Substitutions in an antibody Fv against a halobacterial output domain

The target is a halobacterial output domain-containing protein from Halobacteria, possibly a single domain of it: MTQTLEADSDGVCERIVMAVATLENTEPVELPPLFEAVDPDALTAAFETTESGAERTGRIAFPYAGYDVTVEFGDEPVVTVE

Starting Fv, with VH and VL each numbered sequentially: VH: QVQLQESGPGLVKPSETLSLTCTVSGFSISDYMLHWVRQAPGKGLEWLGVIFGEDITLYNTPFTSRLTISVDTSKNQFSLKLSSVTAADTAVYYCARNEGRPFAHWGQGTLVTVSS VL: EIVLTQSPDFQSVTPKEKVTITCRASQSFSKLLHWYQQKPDQSPKLLIKHASESVSGIPSRFSGSGSGTDFTLTINSLEAEDAATYYCQQSNEKPITFGQGTKLEIK

Backbone model:
């Protein structure tokens, strides 16, 4: 089963954990810490503007808790868990 | 203290949309995974789907094209909509909350009959 | 999808006897299996969690065991109020699935 969620810099890490918890049918506290799979500050920083004021675009992909997590940032940022 | 209560029409016509609401009390609705489970008369239990937070949903495969689960936090309610119903959708519908992994809290159930 | 198969489908039992109900999973998983009791016109009630853990307010005559693919619910001295249908449920993966149920009646 696959989850696709809108994301922003303030909630991206929480959204990843909540999506995986829902797929696992478990409470978020029972999951491995997200920082063991990805640098949370890197995820947050991906949503910030460059020094010239432009939006960053791209994607970050990593395994977490047995799922493939993809964060797409830019115009319509989204988290996909599969 | 923790309570869930289903409500909605008991009769729905074929091809229309079945719509149910679960009103909860004793907890914040956005802090827990909330589920819909149904039981056809004389049959077993069938998991329909779950919502966590306000918009993180997962639906059982047969229902992915017809089922929508949503939350209204201001009313402490979450809802089920099932489109294009047939007689096969006649069932008692339960809302439930897990505590850990098992479903520790259930509503009383509401029978929905799909008939002309 | 994990299929849960219960045995028996139906059993007529005498009070005070020991009753066992089995649940067999189509795939191996640890102890993420739970048992529910459902009386007529009532919602399910959680009896045993995580294969063998007790639930507050449930009589001690109910116990569970097993892991992997084979799980058992035991009622150690059946009481008349235990006439009900019993379901196992797995929480190892989505979709969440239930066994087909075991109906117990009192002779």
């Amino acid at each position: 089963m696959t989850q696709t969620l809108e994301a922003d810099s303030d909630g991206v890490c929480e959204r990843i954990v909540m999506a995986v918890a829902t797929l696992e049918n478990t409470e978020p506290v029972e999951l491995p810490p997200l920082f063991e799979a990805v640098d949370p500050d890197a995820l947050t920083a991906a949503f910030e503007t460059t020094e010239s004021g432009a939006e960053r675009t791209g994607r970050i992909a990593f395994p977490y808790a047995g799922y493939d997590v993809t964060v797409e940032f830019g115009d319509e940022p989204v988290v996909t868990v599969e | 203290q923790v309570q869930l209560q289903e409500s909605g029409p008991g009769l729905v016509k074929p091809s229309e949309t079945l719509s149910l609401t679960c009103t909860v009390s004793g907890f914040s609705i956005s802090d827990y995974m909330l589920h819909w489970v149904r039981q056809a008369p004389g049959k077993g239990l069938e998991w329909l789907g779950v919502i966590f937070g306000e918009d993180i949903t997962l639906y059982n495969t047969p229902f992915t094209s017809r089922l929508t689960i949503s939350v209204d936090t201001s009313k402490n309610q979450f809802s089920l909509k099932l489109s294009s119903v047939t007689a096969a959708d006649t069932a008692v519908y339960y809302c439930a909350r897990n505590e850990g992994r098992p479903f520790a809290h259930w509503g009383q159930g509401t029978l929905v009959t799909v008939s002309s | 999808e994990i299929v849960l198969t219960q045995s028996p489908d139906f059993q007529s039992v005498t009070p005070k006897e020991k009753v066992t109900i089995t649940c067999r999973a189509s795939q191996s998983f640890s102890k993420l299996l739970h048992w529910y009791q459902q009386k007529p016109d009532q919602s399910p009630k959680l009896l045993i969690k995580h294969a063998s853990e007790s639930v507050s307010g449930i009589p001690s005559r109910f116990s569970g065991s097993g892991s992997g693919t084979d799980f058992t619910l035991t009622i150690n001295s059946l009481e008349a109020e235990d006439a009900a249908t019993y379901y196992c449920q797995q929480s190892n993966e989505k979709p969440i699935t239930f066994g087909q149920g075991t109906k117990l009646e009192i002779k």

All structures and effects described here come from computational prediction, not measurement.

1. The first step, VH D31->N, changes a CDR-H1 residue that has no steady contact with the target. Predicted affinity is lower than for the starting design, and aspartate stays. The variant cannot be placed reliably on the target, so contacts do not explain the loss.

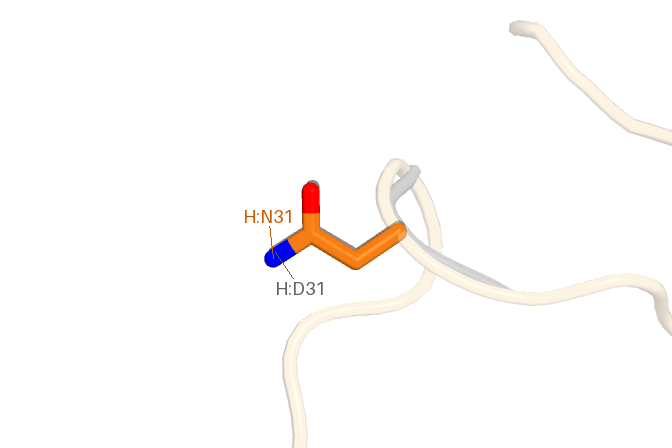
VH D31->N overlaid on the starting pose, with the old side chain gray and the new one orange; target residues, blue in close-ups, are too distant to appear. Each close-up shows one of several predicted models, with close polar atoms joined by dashes; some don't hold up in repeat predictions, and the text doesn't count them.

2. VH N98->I replaces a CDR-H3 residue that grazes target N25. The substitution is predicted to improve binding and is carried forward. Isoleucine packs against target T26, whose methyl group probably suits a nonpolar neighbor better than an amide.

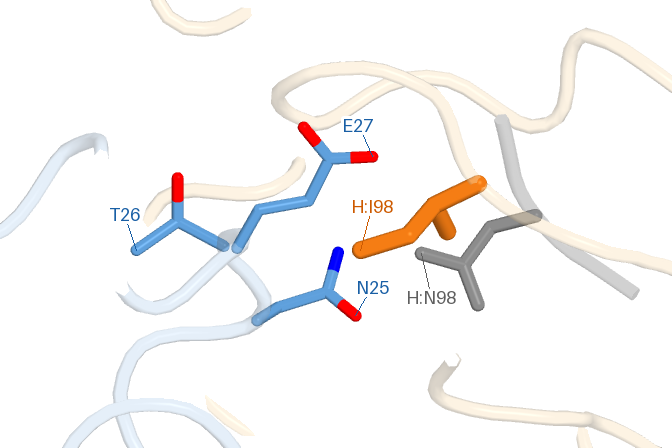
VH N98->I with target N25, T26 and E27.

3. VH I56->Q alters a CDR-H2 side chain resting on target L5, M18 and T22. Predicted affinity decreases relative to the best design so far, which keeps isoleucine. Glutamine still meets target L5 and M18 and hydrogen-bonds to the A19 backbone, but loses T22. The bond probably does not repay the cost of putting an amide on this largely hydrophobic patch.

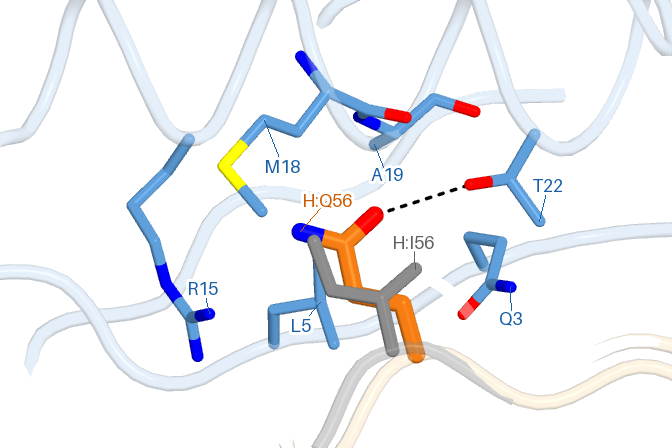
VH I56->Q with target L5, M18, A19 and T22.

4. This step pairs VH G100->Y with VL I96->Q. The glycine lightly touches target N25, T26 and E27, and the isoleucine lies against N25. Predicted affinity is essentially unchanged, and neither substitution is kept. Tyrosine packs against target E27 and E30, while VL Q96 and VL K94 both hydrogen-bond to target N25. The cost of stripping water from these polar groups may offset the new contacts.

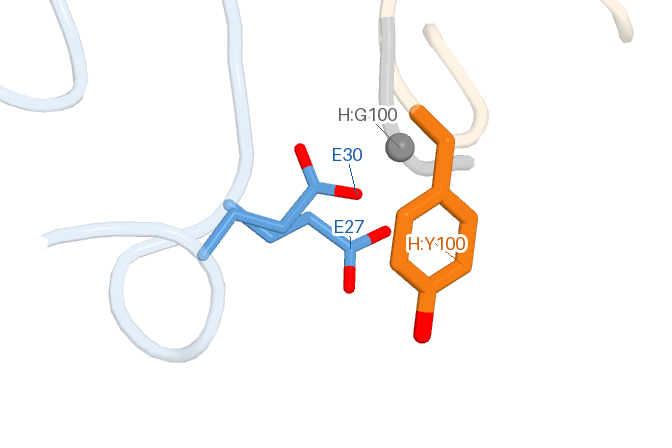
VH G100->Y with target E27 and E30.

5. VL S91->G removes a CDR-L3 side chain in marginal contact with target E24 and N25. Predicted affinity increases, and glycine is adopted. It only brushes target E24, and VL I96 no longer packs against target N25. The contacts offer no clear explanation, although glycine may let the loop settle differently.

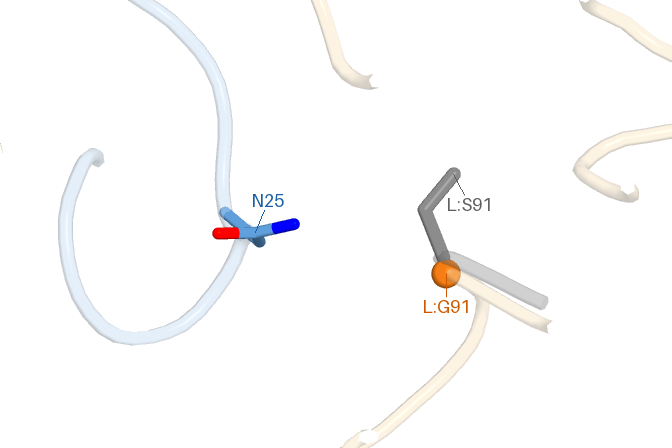
VL S91->G with target N25.

6. VH Y59->H exchanges a residue that only just reaches target M1. Predicted binding stays about the same, so tyrosine remains. Histidine makes equally faint contact, and VL I96 regains its packing against target N25. VH position 59 seems too peripheral for this exchange to matter.

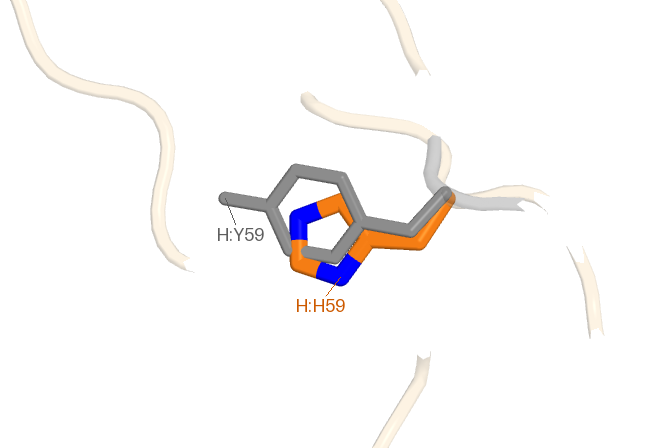
VH Y59->H, with no target residue near enough to draw.

7. VH Y32->D and VH G100->K come together. The tyrosine grazes target E27, while the glycine backbone now hydrogen-bonds to target T26 and E27. The pair is predicted to impair binding and is dropped. Aspartate has no steady contact, and lysine merely brushes target E27. Losing the backbone bonds is a plausible cause, though neither substitution is tested alone.

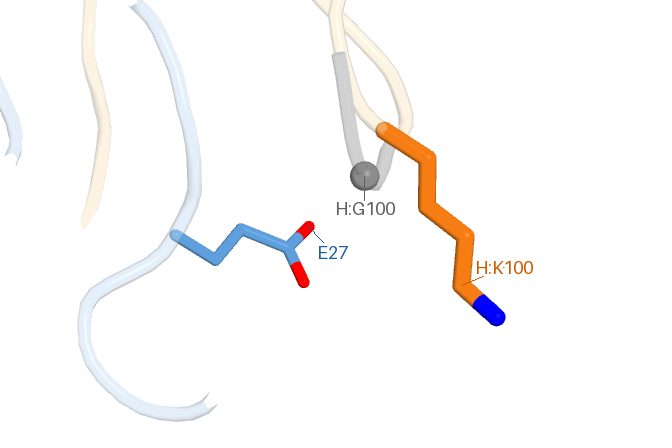
VH G100->K with target E27.

8. VH I56->M and VH I98->R replace two isoleucines, the first lying against target L5, M18 and T22, the second against N25 and T26. Predicted affinity is far lower, and both isoleucines stay. No dependable bound structure emerges. A long, charged arginine may fit poorly where isoleucine packed, but the methionine could also contribute.

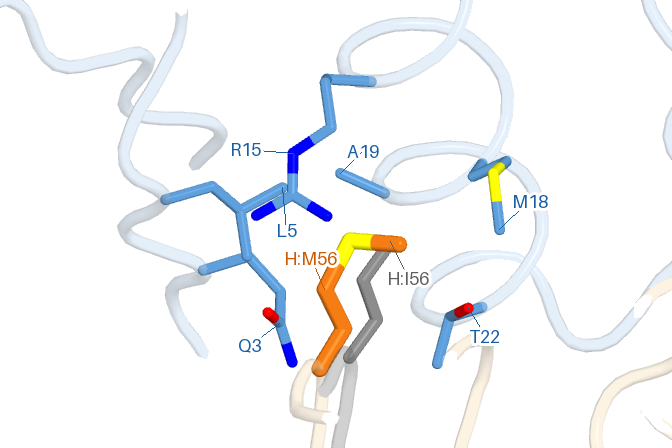
VH I56->M overlaid on the earlier design's pose, with target L5, M18 and T22.

9. VH Y32->K accompanies VH F52->W. The tyrosine lightly contacts target E27, and the phenylalanine sits on target M18 and P28. Predicted affinity decreases, leaving the best design so far unchanged. Lysine forms a salt bridge with target E27 and tryptophan keeps the ring's partners, but VH M33 loses target T26. The larger ring may shift nearby packing, although its effect cannot be separated from the lysine's.

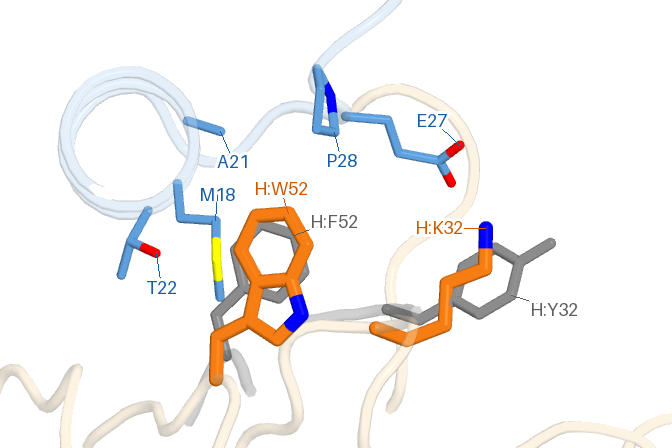
VH F52->W and VH Y32->K with target M18, E27 and P28.

10. This step combines VH L58->F and VL K94->N. The leucine contacts target M1, Q3, T22 and L23; the lysine packs against target M1 and N25 and hydrogen-bonds to the T22 and L23 backbone. Together they are predicted to boost binding, and both substitutions are kept. Phenylalanine covers target M1 and L23, while asparagine bonds to the T22 backbone and to N25. VL I96 regains target N25, though VH R101 loses a backbone bond to it and VL P95 leaves target M1. A ring on nonpolar residues and a short amide among polar groups may each help.

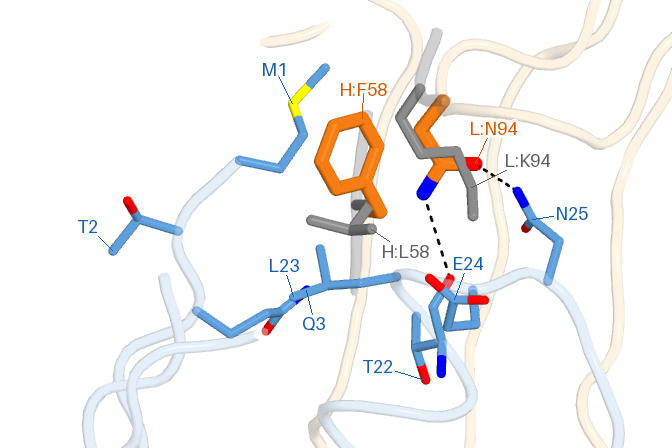
VH L58->F and VL K94->N with target M1, T22, L23 and N25.

11. VL G91->L adds a side chain where glycine skims target E24 and N25. It is predicted to diminish binding and is not retained. Leucine packs against target N25 and bonds to it through its backbone, and VH R101 gains a bond to target T26. However, VH G100 loses its backbone bonds to target T26 and E27, suggesting that bulk here disturbs CDR-H3.

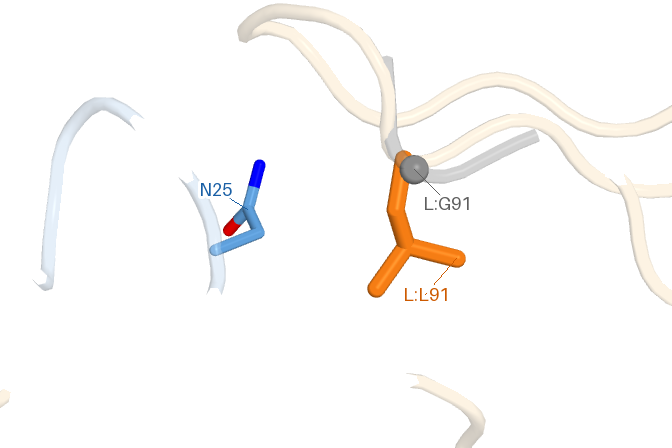
VL G91->L with target N25.

12. VH E99->D shortens an acidic side chain in slight contact with target E27. Predicted affinity decreases sharply, so glutamate stays. Aspartate holds its negative charge close to target E27, and repulsion is the likely cause. The longer glutamate may be able to point its charge away.

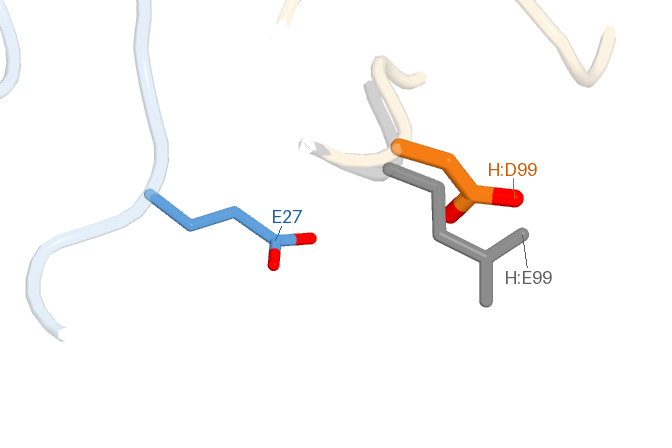
VH E99->D with target E27.

13. VH F52->I replaces the ring that now rests on target M18, A21 and P28. The change is predicted to impair binding greatly and is discarded. Isoleucine touches target M18, T22 and P28 but not A21, and VH I56 loses target T22. A branched side chain probably fills this surface less well than a flat phenyl ring.

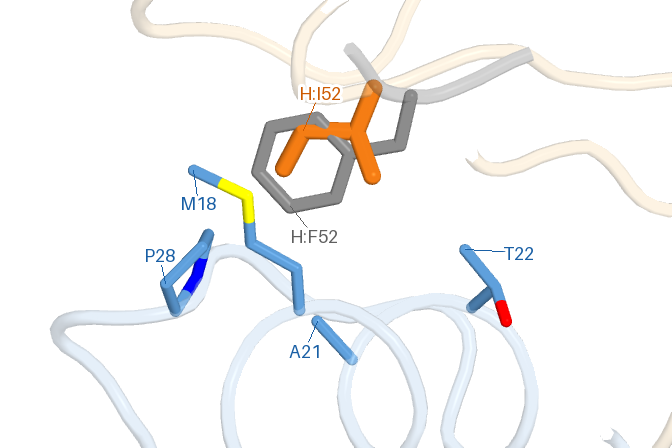
VH F52->I with target M18, A21, T22 and P28.

14. VH I98->R is paired with VL I96->Y, replacing isoleucines that pack against target T26 and N25, respectively. Predicted affinity is much lower, and neither is adopted. The variant's placement on the target is uncertain. Both variants carrying VH R98 fare badly, which casts suspicion on arginine without isolating it.

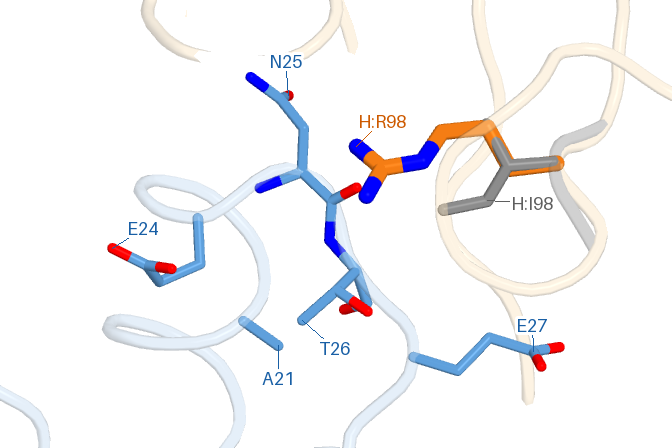
VH I98->R overlaid on the earlier design's pose, with target N25, T26 and E27.

15. VH M33->L comes with VL G91->S, which restores the starting serine. The methionine contacts target A21, T22 and T26, and the glycine grazes E24 and N25. Predicted affinity is higher, and both are carried forward. Leucine packs only against target T22, serine brushes E24, and VH G100 loses its bond to the target E27 backbone. These contacts do not explain the gain. Since glycine outperformed serine in step 5, leucine may be responsible, but it is not tested alone.

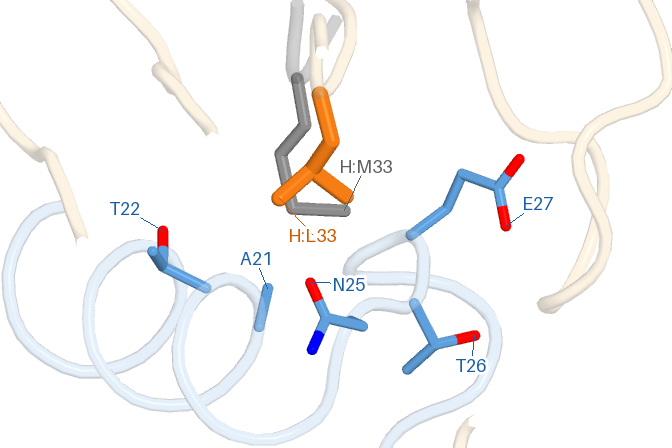
VH M33->L with target A21, T22 and T26.

16. VH F52->I is combined with VH E99->R. The phenylalanine lies on target M18, A21 and P28, and the glutamate just reaches E27. The pair is predicted to diminish binding severely and is dropped. No reliable complex is obtained. Losing the ring could suffice, as step 13 suggests, so the arginine's own effect is unknown.

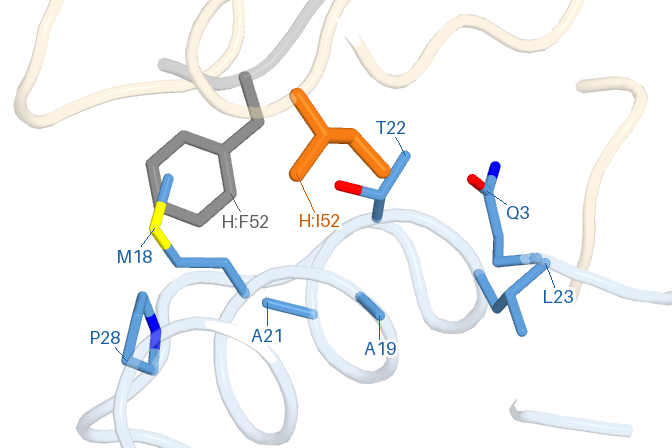
VH F52->I overlaid on the earlier design's pose, with target M18, A21 and P28.

The best design overall comes from step 15 and differs from the start by VH M33->L, VH L58->F, VH N98->I and VL K94->N. Its predicted affinity is far higher than the starting design's, and its interface is modelled with moderate confidence.

Final Fv: VH: QVQLQESGPGLVKPSETLSLTCTVSGFSISDYLLHWVRQAPGKGLEWLGVIFGEDITFYNTPFTSRLTISVDTSKNQFSLKLSSVTAADTAVYYCARIEGRPFAHWGQGTLVTVSS VL: EIVLTQSPDFQSVTPKEKVTITCRASQSFSKLLHWYQQKPDQSPKLLIKHASESVSGIPSRFSGSGSGTDFTLTINSLEAEDAATYYCQQSNENPITFGQGTKLEIK

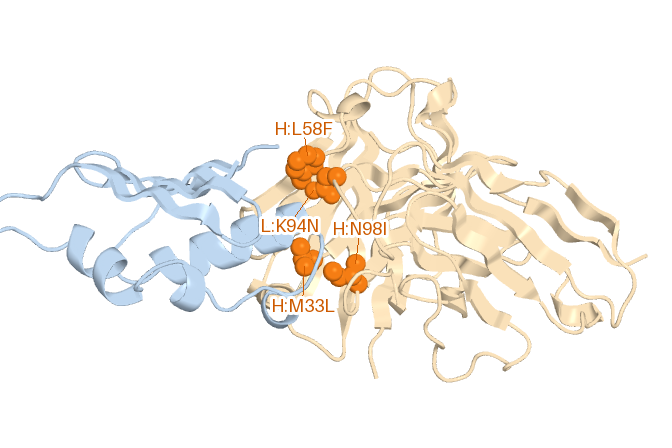
The final complex, with the target pale blue, the binder pale orange and side chains that differ from the start as orange spheres.

Against this target, the predictions favor nonpolar side chains around its helix: VH F52 on target M18, A21 and P28; VH I56 on target L5, M18 and T22; and VH I98 on target T26. VH L33 on target T22 and VH F58 on target M1 and L23 extend this packing, though each is supported only as part of a pair.

The favored design also has polar anchors. VL N94 hydrogen-bonds to target T22 and N25, and the VH G100 backbone to target T26 and E27. Salt bridges from VH D55 to target R15 and VH R101 to target E24 persist, as does the VH T57 backbone bond to target Q3, but these positions are never varied.

The predictions disfavor glutamine at VH 56, isoleucine at VH 52, aspartate at VH 99 beside target E27, leucine's bulk at VL 91, asparagine at VH 31 and probably arginine at VH 98. Added contacts alone do not raise predicted affinity, particularly when existing packing or backbone bonds are lost in exchange.